# Rings among charges: an antibody against a LexA family protein

Aromatic rings tend to favor burial, while charged groups are costly to pull out of water without a partner. This site on a LexA family protein from Tepidiforma mixes the two, so the antibody Fv designed against it had to accommodate both.

Target sequence: MRPLVSDLELLRAIAAHIEEHGVPPTYRELAQRVGIRHVSVAFYGTCRLIDRGWVRMAWFARSRAIRITDAGRAALDSATPAEVTA

Starting design: VH: QVQLQESGPGLVKPSETLSLTCTVSGYSINSYQYWGWIRQPPGKGLEWIGSIEGSESTKYNPSLKTRVTISVDTSKNQFSLKLSSVTAADTAVYYCARIHVNYDSYRGKWSVNLIIWGQGTMVTVSS VL: QSALTQPPSASGSPGQSVTISCTGTSSNIGGYGYVSWYQQHPGKAPKLMIYEDSERPSGVPDRFSGSKSGNTASLTVSGLQAEDEADYYCSSVDSSYNLVFGGGTKLTVL

Modelled complex:
């Protein structure tokens, strides 16, 4: 099945939340930001972003926050700018 | 779809090293994915053995830490478990798993979920 | 001894509801980790049923629900069906970032 929210839309939403709040979003905040009620969209979507190497989450390290990788930043930079609806 | 399959010897002698491999199919292992090993003695509950991020950062169950090594071989799309100095207490079904990790910085809580499991492989430690 | 305490068994008749408890401490469920629930049929690998205390993965029926209050999480199975007969495990993360499990609950459908 095609996901309700694209990987790039999720990545943009994470980046925007970090810029606005200084911390990454929760799954509920991410789902809310992309206009989808079900938290599972963010749960599985974040898993896809990790599989693409666009974000990471450090479990055992001092940093405890989701971070956008260099590959994720490159994907954001190379995408055609979309008018942000959020 | 993504599948995980454990392989390795089903019988290990006491004091030797238990060695298992988990083969991942359906996508490539990368530096950011988390993988784990879990075991279950016959008729008993689940016990987390340890986890590895594909960049080779590891965390092990403190009760096993001195005997456990988990490693990744990206060229074979595999990760592995070595458990040294085994005894009969190490007899169990061993599962590999894909782990999805998130951290809720607002509430200070970890979300750690074993989202894909292998079928399990029975390892018996017997002299 | 399991880090999280579950009753060893639970039972209910078809169509009824059963609740399985999972009790930890402020060092895991109470302050450091969300609760997940796994279902395991005999001879099979566990399956994730609930994450983040109350969220369901895609494909898990809404008759499975999770909740948490303080140091105690609960899994409720409503509209009980024969296929729900399985072992159920809770899990969380402790203050040292260890993944911890409950001892398991055998659910019998009468």
């Amino acid at each position: 099945m095609r996901p309700l929210v694209s990987d790039l839309e999720l990545l943009r939403a994470i980046a925007a939340h970090i810029e606005e709040h200084g911390v990454p979003p929760t799954y509920r905040e991410l789902a809310q930001r992309v206009g989808i009620r079900h938290v599972s969209v963010a749960f599985y979507g974040t898993c896809r972003l990790i599989d693409r190497g666009w974000v990471r989450m450090a479990w055992f390290a001092r940093s405890r926050a989701i971070r956008i990788t260099d590959a994720g930043r490159a994907a954001l930079d190379s995408a055609t700018p979309a008018e942000v609806t959020a | 779809q993504v599948q995980l399959q454990e392989s390795g010897p089903g019988l290990v002698k006491p004091s030797e090293t238990l060695s298992l491999t988990c083969t991942v199919s359906g996508y490539s292992i990368n530096s950011y994915q988390y993988w784990g090993w879990i075991r279950q003695p016959p008729g008993k509950g689940l016990e987390w053995i340890g986890s590895i991020e594909g960049s080779e950062s590891t965390k092990y169950n403190p009760s096993l830490k001195t005997r456990v090594t988990i490693s990744v071989d990206t060229s074979k799309n595999q990760f592995s478990l070595k458990l040294s100095s085994v005894t009969a207490a190490d007899t169990a079904v061993y599962y590999c798993a894909r782990i999805h990790v998130n951290y809720d910085s607002y509430r200070g809580k970890w979300s750690v979920n074993l989202i894909i499991w292998g079928q399990g492989t029975m390892v018996t430690v017997s002299s | 001894q399991s880090a999280l305490t579950q009753p060893p068994s639970a039972s209910g008749s078809p169509g009824q509801s059963v609740t399985i408890s999972c009790t930890g401490t402020s060092s895991n469920i109470g302050g450091y980790g969300y609760v997940s629930w796994y279902q395991q049929h005999p001879g099979k690998a566990p399956k994730l049923m609930i994450y983040e205390d109350s969220e369901r993965p895609s494909g898990v029926p809404d008759r499975f629900s999770g909740s948490k209050s303080g140091n105690t999480a609960s899994l409720t199975v409503s509209g009980l069906q024969a296929e729900d007969e399985a072992d159920y495990y809770c899990s969380s993360v402790d203050s040292s970032y260890n993944l911890v499990f409950g001892g398991g609950t055998k659910l019998t459908v009468l």

All structures and binding effects here were computed, and however plausible, they remain predictions. A script chose the substitutions, and each mutant was compared with the template, the best design up to that point. H: and L: mark the antibody's heavy and light chains, numbered sequentially, and unprefixed residues belong to the target.

## Around Arg56 and Arg28

H:Tyr32→His with H:Asn102→Asp was predicted to bind worse. In CDR-H1, the tyrosine had rested against Gly53, Arg56 and Thr69, while the CDR-H3 asparagine lay on Tyr27. The mutant had no reliable pose, so the smaller ring and the added charge were both suspects.

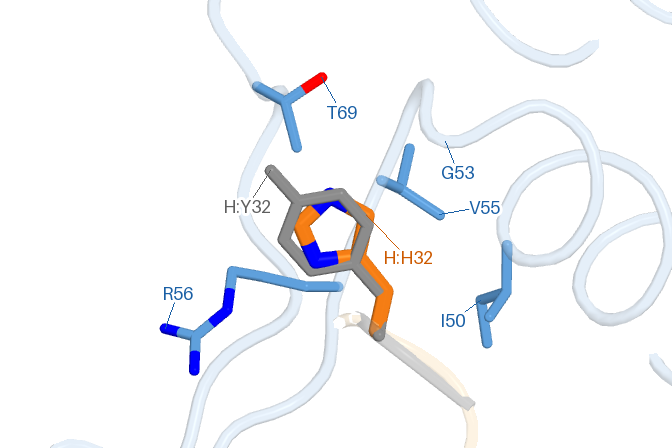
H:Tyr32→His near Gly53, Arg56 and Thr69, with the old side chain gray, the new one orange and target residues blue. Only one of the repeated predictions is pictured each time, with dashes for its possible hydrogen bonds; the text counts only contacts that most of the models share.

With L:Glu55→Leu, computed binding went down. This CDR-L2 glutamate had formed a salt bridge with Arg28 and touched Val39. The mutant could not be placed with confidence, but leucine plausibly made a poor neighbor for an arginine.

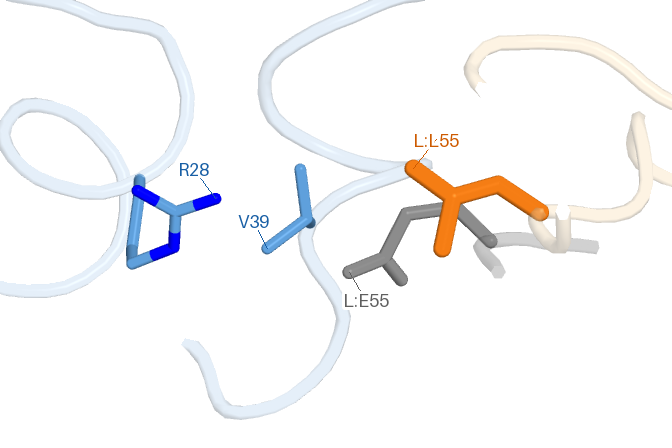
L:Glu55→Leu beside Arg28 and Val39.

H:Glu53→Tyr, in CDR-H2, came out behind in the prediction. Glutamate had paired with Arg56, and a neutral ring cannot supply that countercharge. This was a likely cause, though the new pose was uncertain.

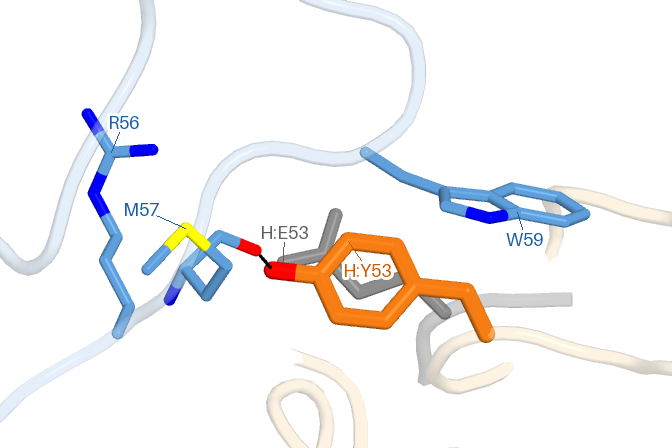
H:Glu53→Tyr near Arg56, Met57 and Trp59.

## The Phe43 helix and its flanks

H:Tyr32→Trp together with L:Pro57→Met was predicted to bind better and became the template. Tryptophan covered the same Gly53, Arg56 and Thr69 patch with a broader ring. In CDR-L2, proline had only grazed Tyr44, whereas the longer, flexible methionine lay against both Phe43 and Tyr44. Nearby, L:Ser58 settled on Tyr44 and H:His100 gained a hydrogen bond to Thr46, while L:Glu55 lost its salt bridge. Better nonpolar coverage may explain the gain, but neither substitution was tested alone.

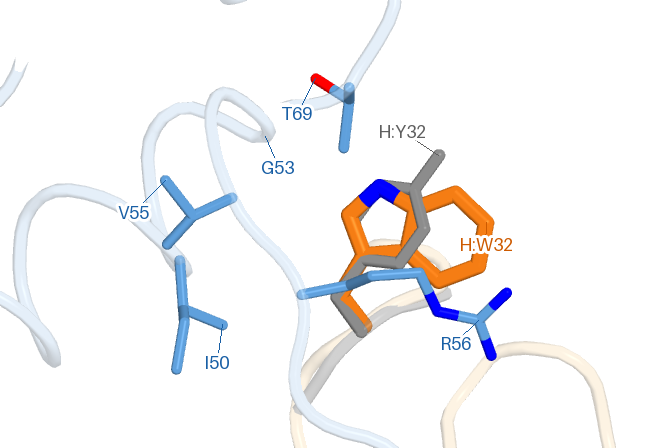
H:Tyr32→Trp against Gly53, Arg56 and Thr69.

L:Ser58→Asn left computed binding about level and was not kept. Both residues touched Tyr44 and hydrogen-bonded to it through their own backbone, a bond that needs no particular side chain.

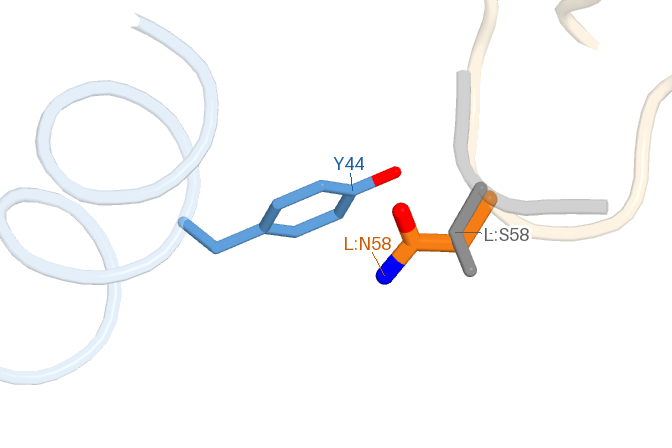
L:Ser58→Asn beside Tyr44.

Computed binding went down sharply with H:Tyr27→Asn and H:His100→Val. The CDR-H1 asparagine kept tyrosine's contact with Asp51 and added a hydrogen bond. In CDR-H3, histidine had hydrogen-bonded to the target's Tyr27, Thr46 and the Phe43 backbone, while valine merely leaned on Phe43 and Cys47. Losing that polar network was the likelier culprit, and the return of the L:Glu55 salt bridge did not compensate.

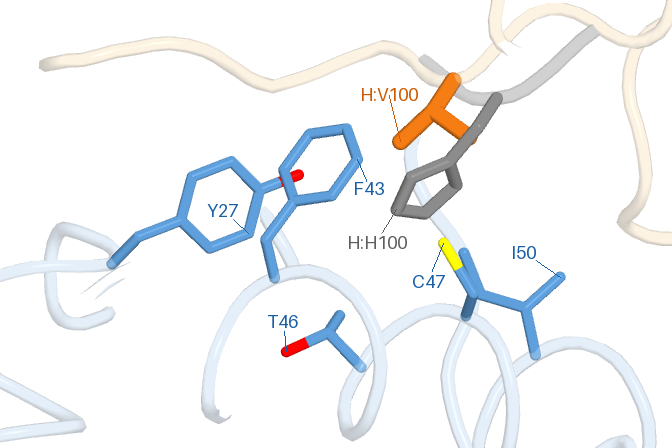
H:His100→Val among Tyr27, Phe43, Thr46 and Cys47.

H:His100→Gly with H:Tyr103→Trp was predicted to bind far worse. Glycine offered no side chain for histidine's bonds, and tryptophan enlarged a CDR-H3 ring that had sat on Met57 and Arg64. No dependable pose emerged. The result again pointed toward histidine without isolating it.

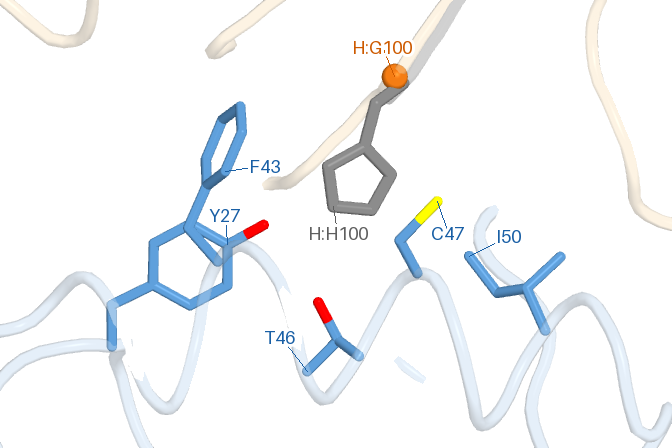
H:His100→Gly laid onto the template's pose, near Tyr27, Phe43 and Thr46.

The CDR-H3 pair H:Arg98→Val and H:Arg107→Pro came out far behind in the prediction, with an unresolved binding mode. The first removed a salt bridge to Asp51, and the second removed a positive charge close to Arg28. Any relief from repulsion may have been outweighed by the lost ion pair, or by proline distorting the loop.

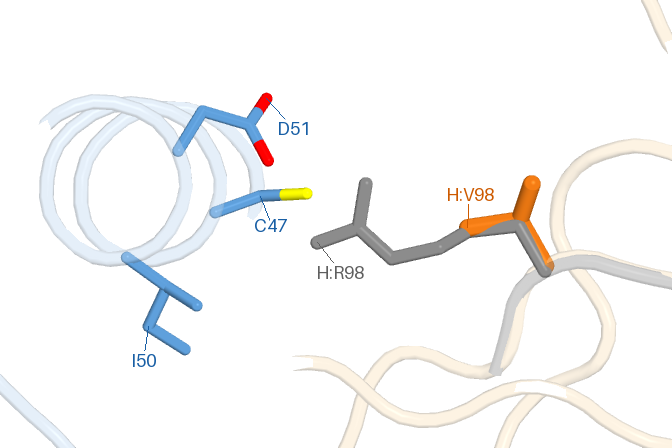
H:Arg98→Val laid onto the template's pose, near Cys47, Ile50 and Asp51.

L:Met57→Tyr was predicted to be very harmful. Methionine had fitted against Phe43 and Tyr44, and a rigid ring with a polar tip perhaps could not adapt to that space. The modelled pose was too uncertain to confirm this.

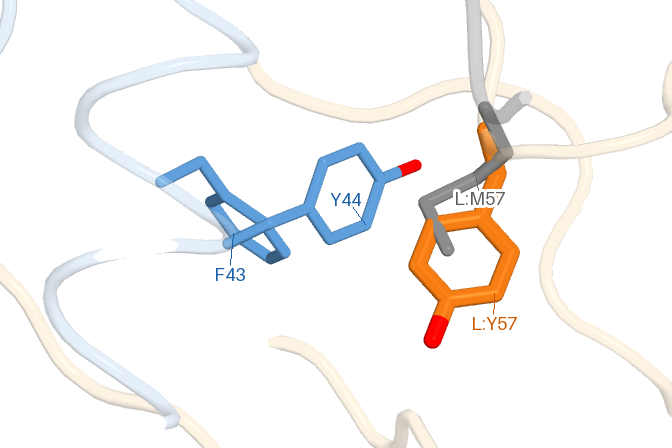
L:Met57→Tyr beside Phe43 and Tyr44.

H:Arg107→Phe with H:Asn113→Asp was predicted to be harmless but no better, so the template stayed. Phenylalanine removed the like charge near Arg28 but found no lasting contact. Aspartate, also in CDR-H3, touched Phe43 as asparagine had, and L:Tyr97 gained a backbone hydrogen bond to Trp59. The repulsion may have been minor, or the effects may have cancelled.

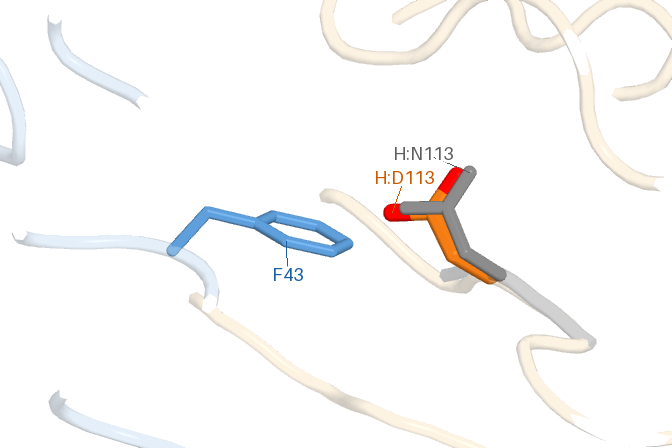
H:Asn113→Asp next to Phe43.

For H:Asn102→Val with L:Tyr51→Glu, computed binding went down steeply. The asparagine had touched Tyr27 and the framework tyrosine Phe43, and neither replacement held on to the target. The antibody shifted, bringing H:Tyr106 to Asp51 and breaking the H:Asn30 hydrogen bonds to the Ile50 and Asp51 backbone. A carboxylate probably suited Phe43 poorly, though valine could share the blame.

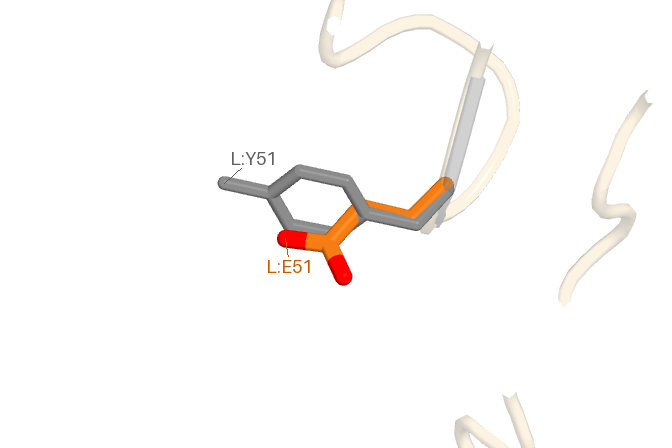
L:Tyr51→Glu with the old binder laid onto the new pose, where no target residue is close enough to draw.

## The Trp59 side

H:Trp110→Pro was predicted to bind worse. This CDR-H3 indole had spanned Met57, Ala58, Trp59 and Arg64, none of which proline steadily reached. H:Asn102 moved onto Met57 and H:Tyr103 onto Trp59, but the H:Glu53 salt bridge and the H:His100 bond to Phe43 broke. The large ring seemed to help position its neighbors too.

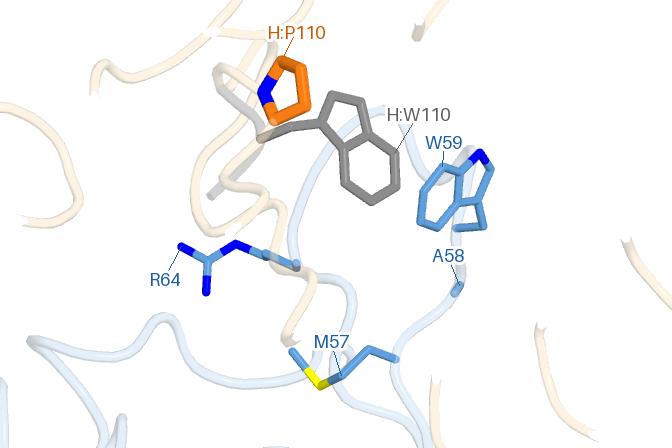
H:Trp110→Pro near Met57, Ala58, Trp59 and Arg64.

L:Tyr97→Asn, in CDR-L3, came out ahead in the prediction and was carried forward. In the template, tyrosine had simply rested on Trp59. Asparagine kept that contact and hydrogen-bonded to both the side chain and backbone of Trp59, suggesting that a short amide suited the polar groups there. H:Ser57 also reached Phe60, H:Trp110 traded Arg64 for Arg62 and Ser63, and H:Ile99 left Trp59.

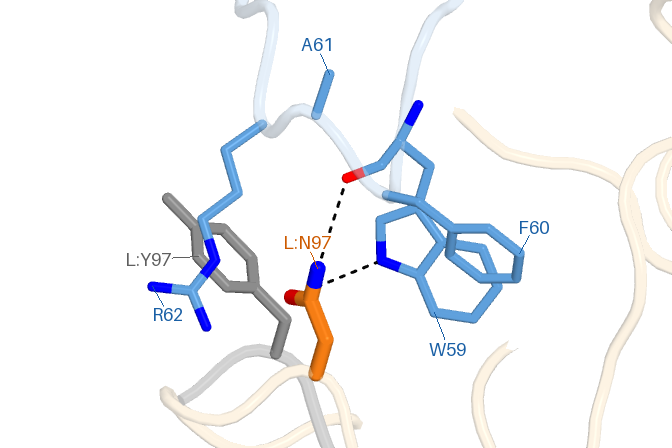
L:Tyr97→Asn beside Trp59, Phe60 and Arg62.

## The rim and the heavy-chain loops

Computed binding went up with H:Tyr106→Ser and L:Ser58→Asn, and both joined the template. In CDR-H3, serine only brushed Thr26, as tyrosine had. The asparagine preserved the Tyr44 contacts, while L:Asn97 lost its bond to the Trp59 backbone. These contacts did not explain the gain. The earlier neutral result for L:Ser58→Asn hinted at a role for H:Ser106, but came from a different template.

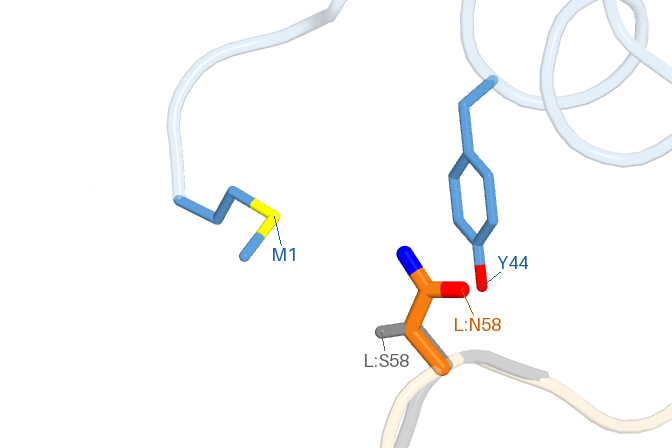
L:Ser58→Asn with Tyr44 and Met1.

H:Tyr103→His was predicted to be harmful. Both rings touched Met57 and Arg64, so the list of partners gave no explanation. Tyrosine's larger face may simply have covered them better.

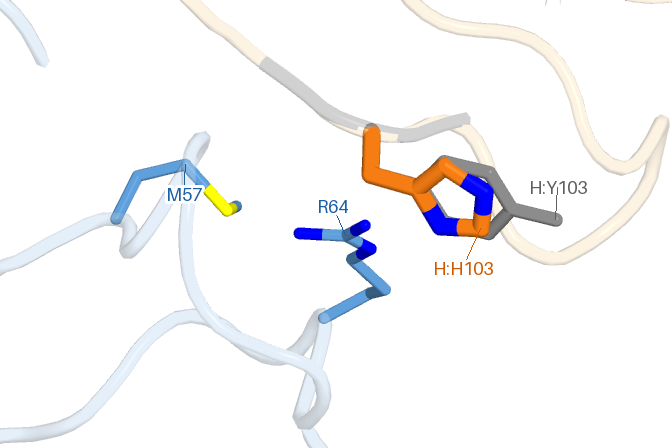
H:Tyr103→His against Met57 and Arg64.

H:Tyr103→His combined with H:Asn113→Val also came out behind in the prediction. Histidine now scarcely reached Met57 and Arg64. Valine kept the Phe43 contact, but H:His100 lost its bonds to Thr46 and the Phe43 backbone. Since the histidine substitution had been unfavorable alone, valine's own effect was unclear.

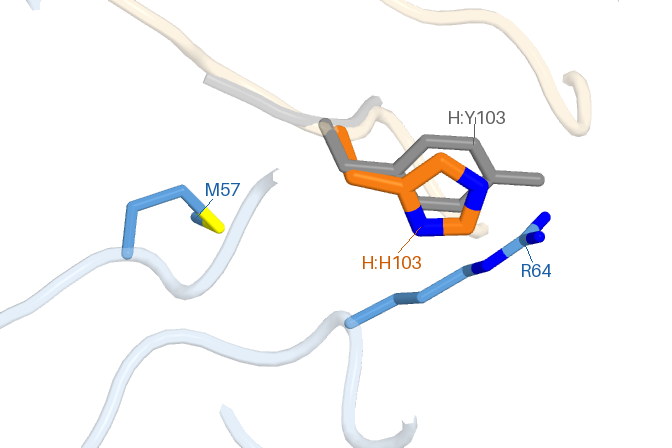
H:Tyr103→His in the double mutant, near Met57 and Arg64.

With H:Gln33→His, in CDR-H1, computed binding went down. Histidine hydrogen-bonded to Asp51 just as glutamine had, but H:Tyr103 slipped off Met57. The stiffer side chain may have kept its bond at some cost to the wider fit.

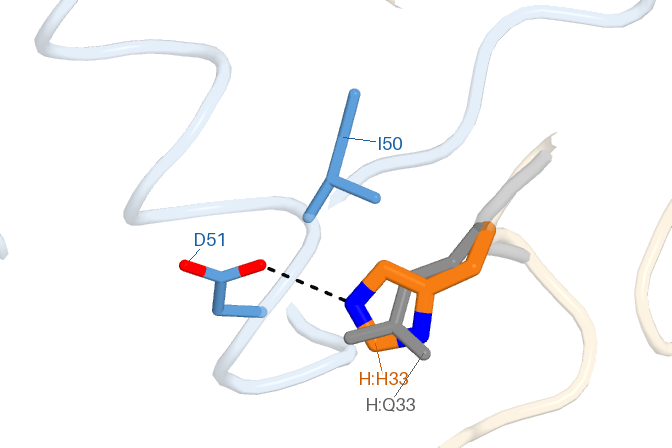
H:Gln33→His near Ile50 and Asp51.

H:Asn102→Tyr was predicted to bind worse. Asparagine had touched only Tyr27, whereas tyrosine also reached Thr26, Thr46, Met57 and Ile66 and hydrogen-bonded to the Pro25 backbone. Even the L:Glu55 salt bridge returned. The contacts could not account for the loss, a reminder that touching more need not mean fitting better.

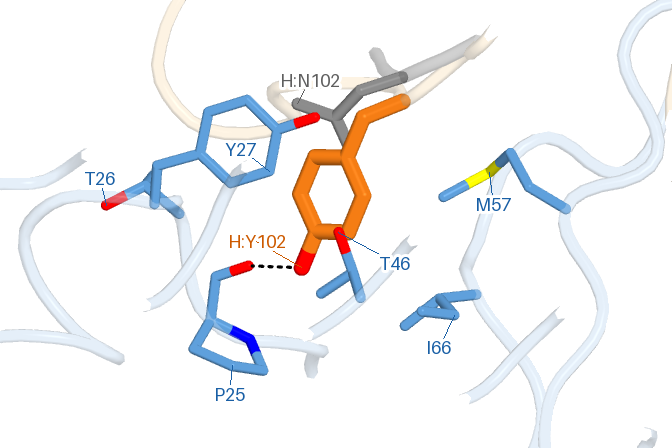
H:Asn102→Tyr among Pro25, Thr26, Tyr27, Thr46, Met57 and Ile66.

## What this surface asks of a binder

The best design carried H:Tyr32→Trp, H:Tyr106→Ser, L:Pro57→Met, L:Ser58→Asn and L:Tyr97→Asn. It had a confidently modelled interface and was predicted to bind far better than the starting design.

Final design: VH: QVQLQESGPGLVKPSETLSLTCTVSGYSINSWQYWGWIRQPPGKGLEWIGSIEGSESTKYNPSLKTRVTISVDTSKNQFSLKLSSVTAADTAVYYCARIHVNYDSSRGKWSVNLIIWGQGTMVTVSS VL: QSALTQPPSASGSPGQSVTISCTGTSSNIGGYGYVSWYQQHPGKAPKLMIYEDSERMNGVPDRFSGSKSGNTASLTVSGLQAEDEADYYCSSVDSSNNLVFGGGTKLTVL

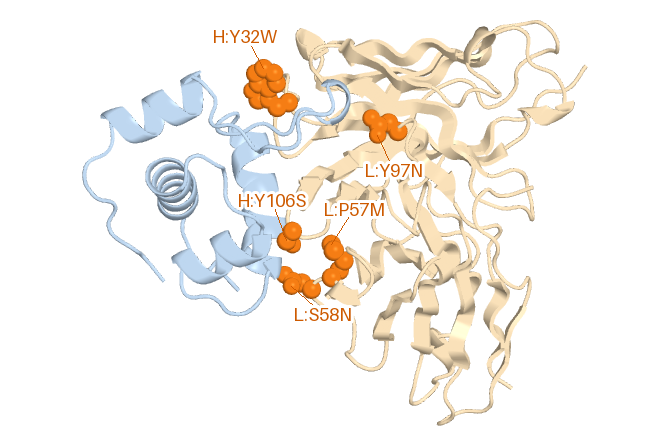
The final complex, with the target pale blue, the binder pale orange and side chains that differ from the start as orange spheres.

The predictions favored covering the target's rings with well-fitted side chains. Phe43 and Tyr44 suited flexible L:Met57, with L:Tyr51 alongside on Phe43. The region from Met57 to Arg64 suited the large rings of H:Trp110 and H:Tyr103, with short L:Asn97 hydrogen-bonding to Trp59. H:Trp32 covered the patch around Gly53.

They also favored keeping specific polar partners: acidic H:Glu53 for Arg56, H:Gln33 and basic H:Arg98 for Asp51, and H:His100 for Tyr27, Thr46 and the Phe43 backbone. The evidence for H:Trp32, L:Tyr51, H:Arg98 and H:His100 came only from paired substitutions, making it less certain.

The changes to avoid, on these predictions, were tyrosine in place of L:Met57 or H:Asn102, histidine in place of H:Gln33 or H:Tyr103, proline in place of H:Trp110, and leucine in place of L:Glu55. Added bulk and extra contacts were no guarantee of better computed binding.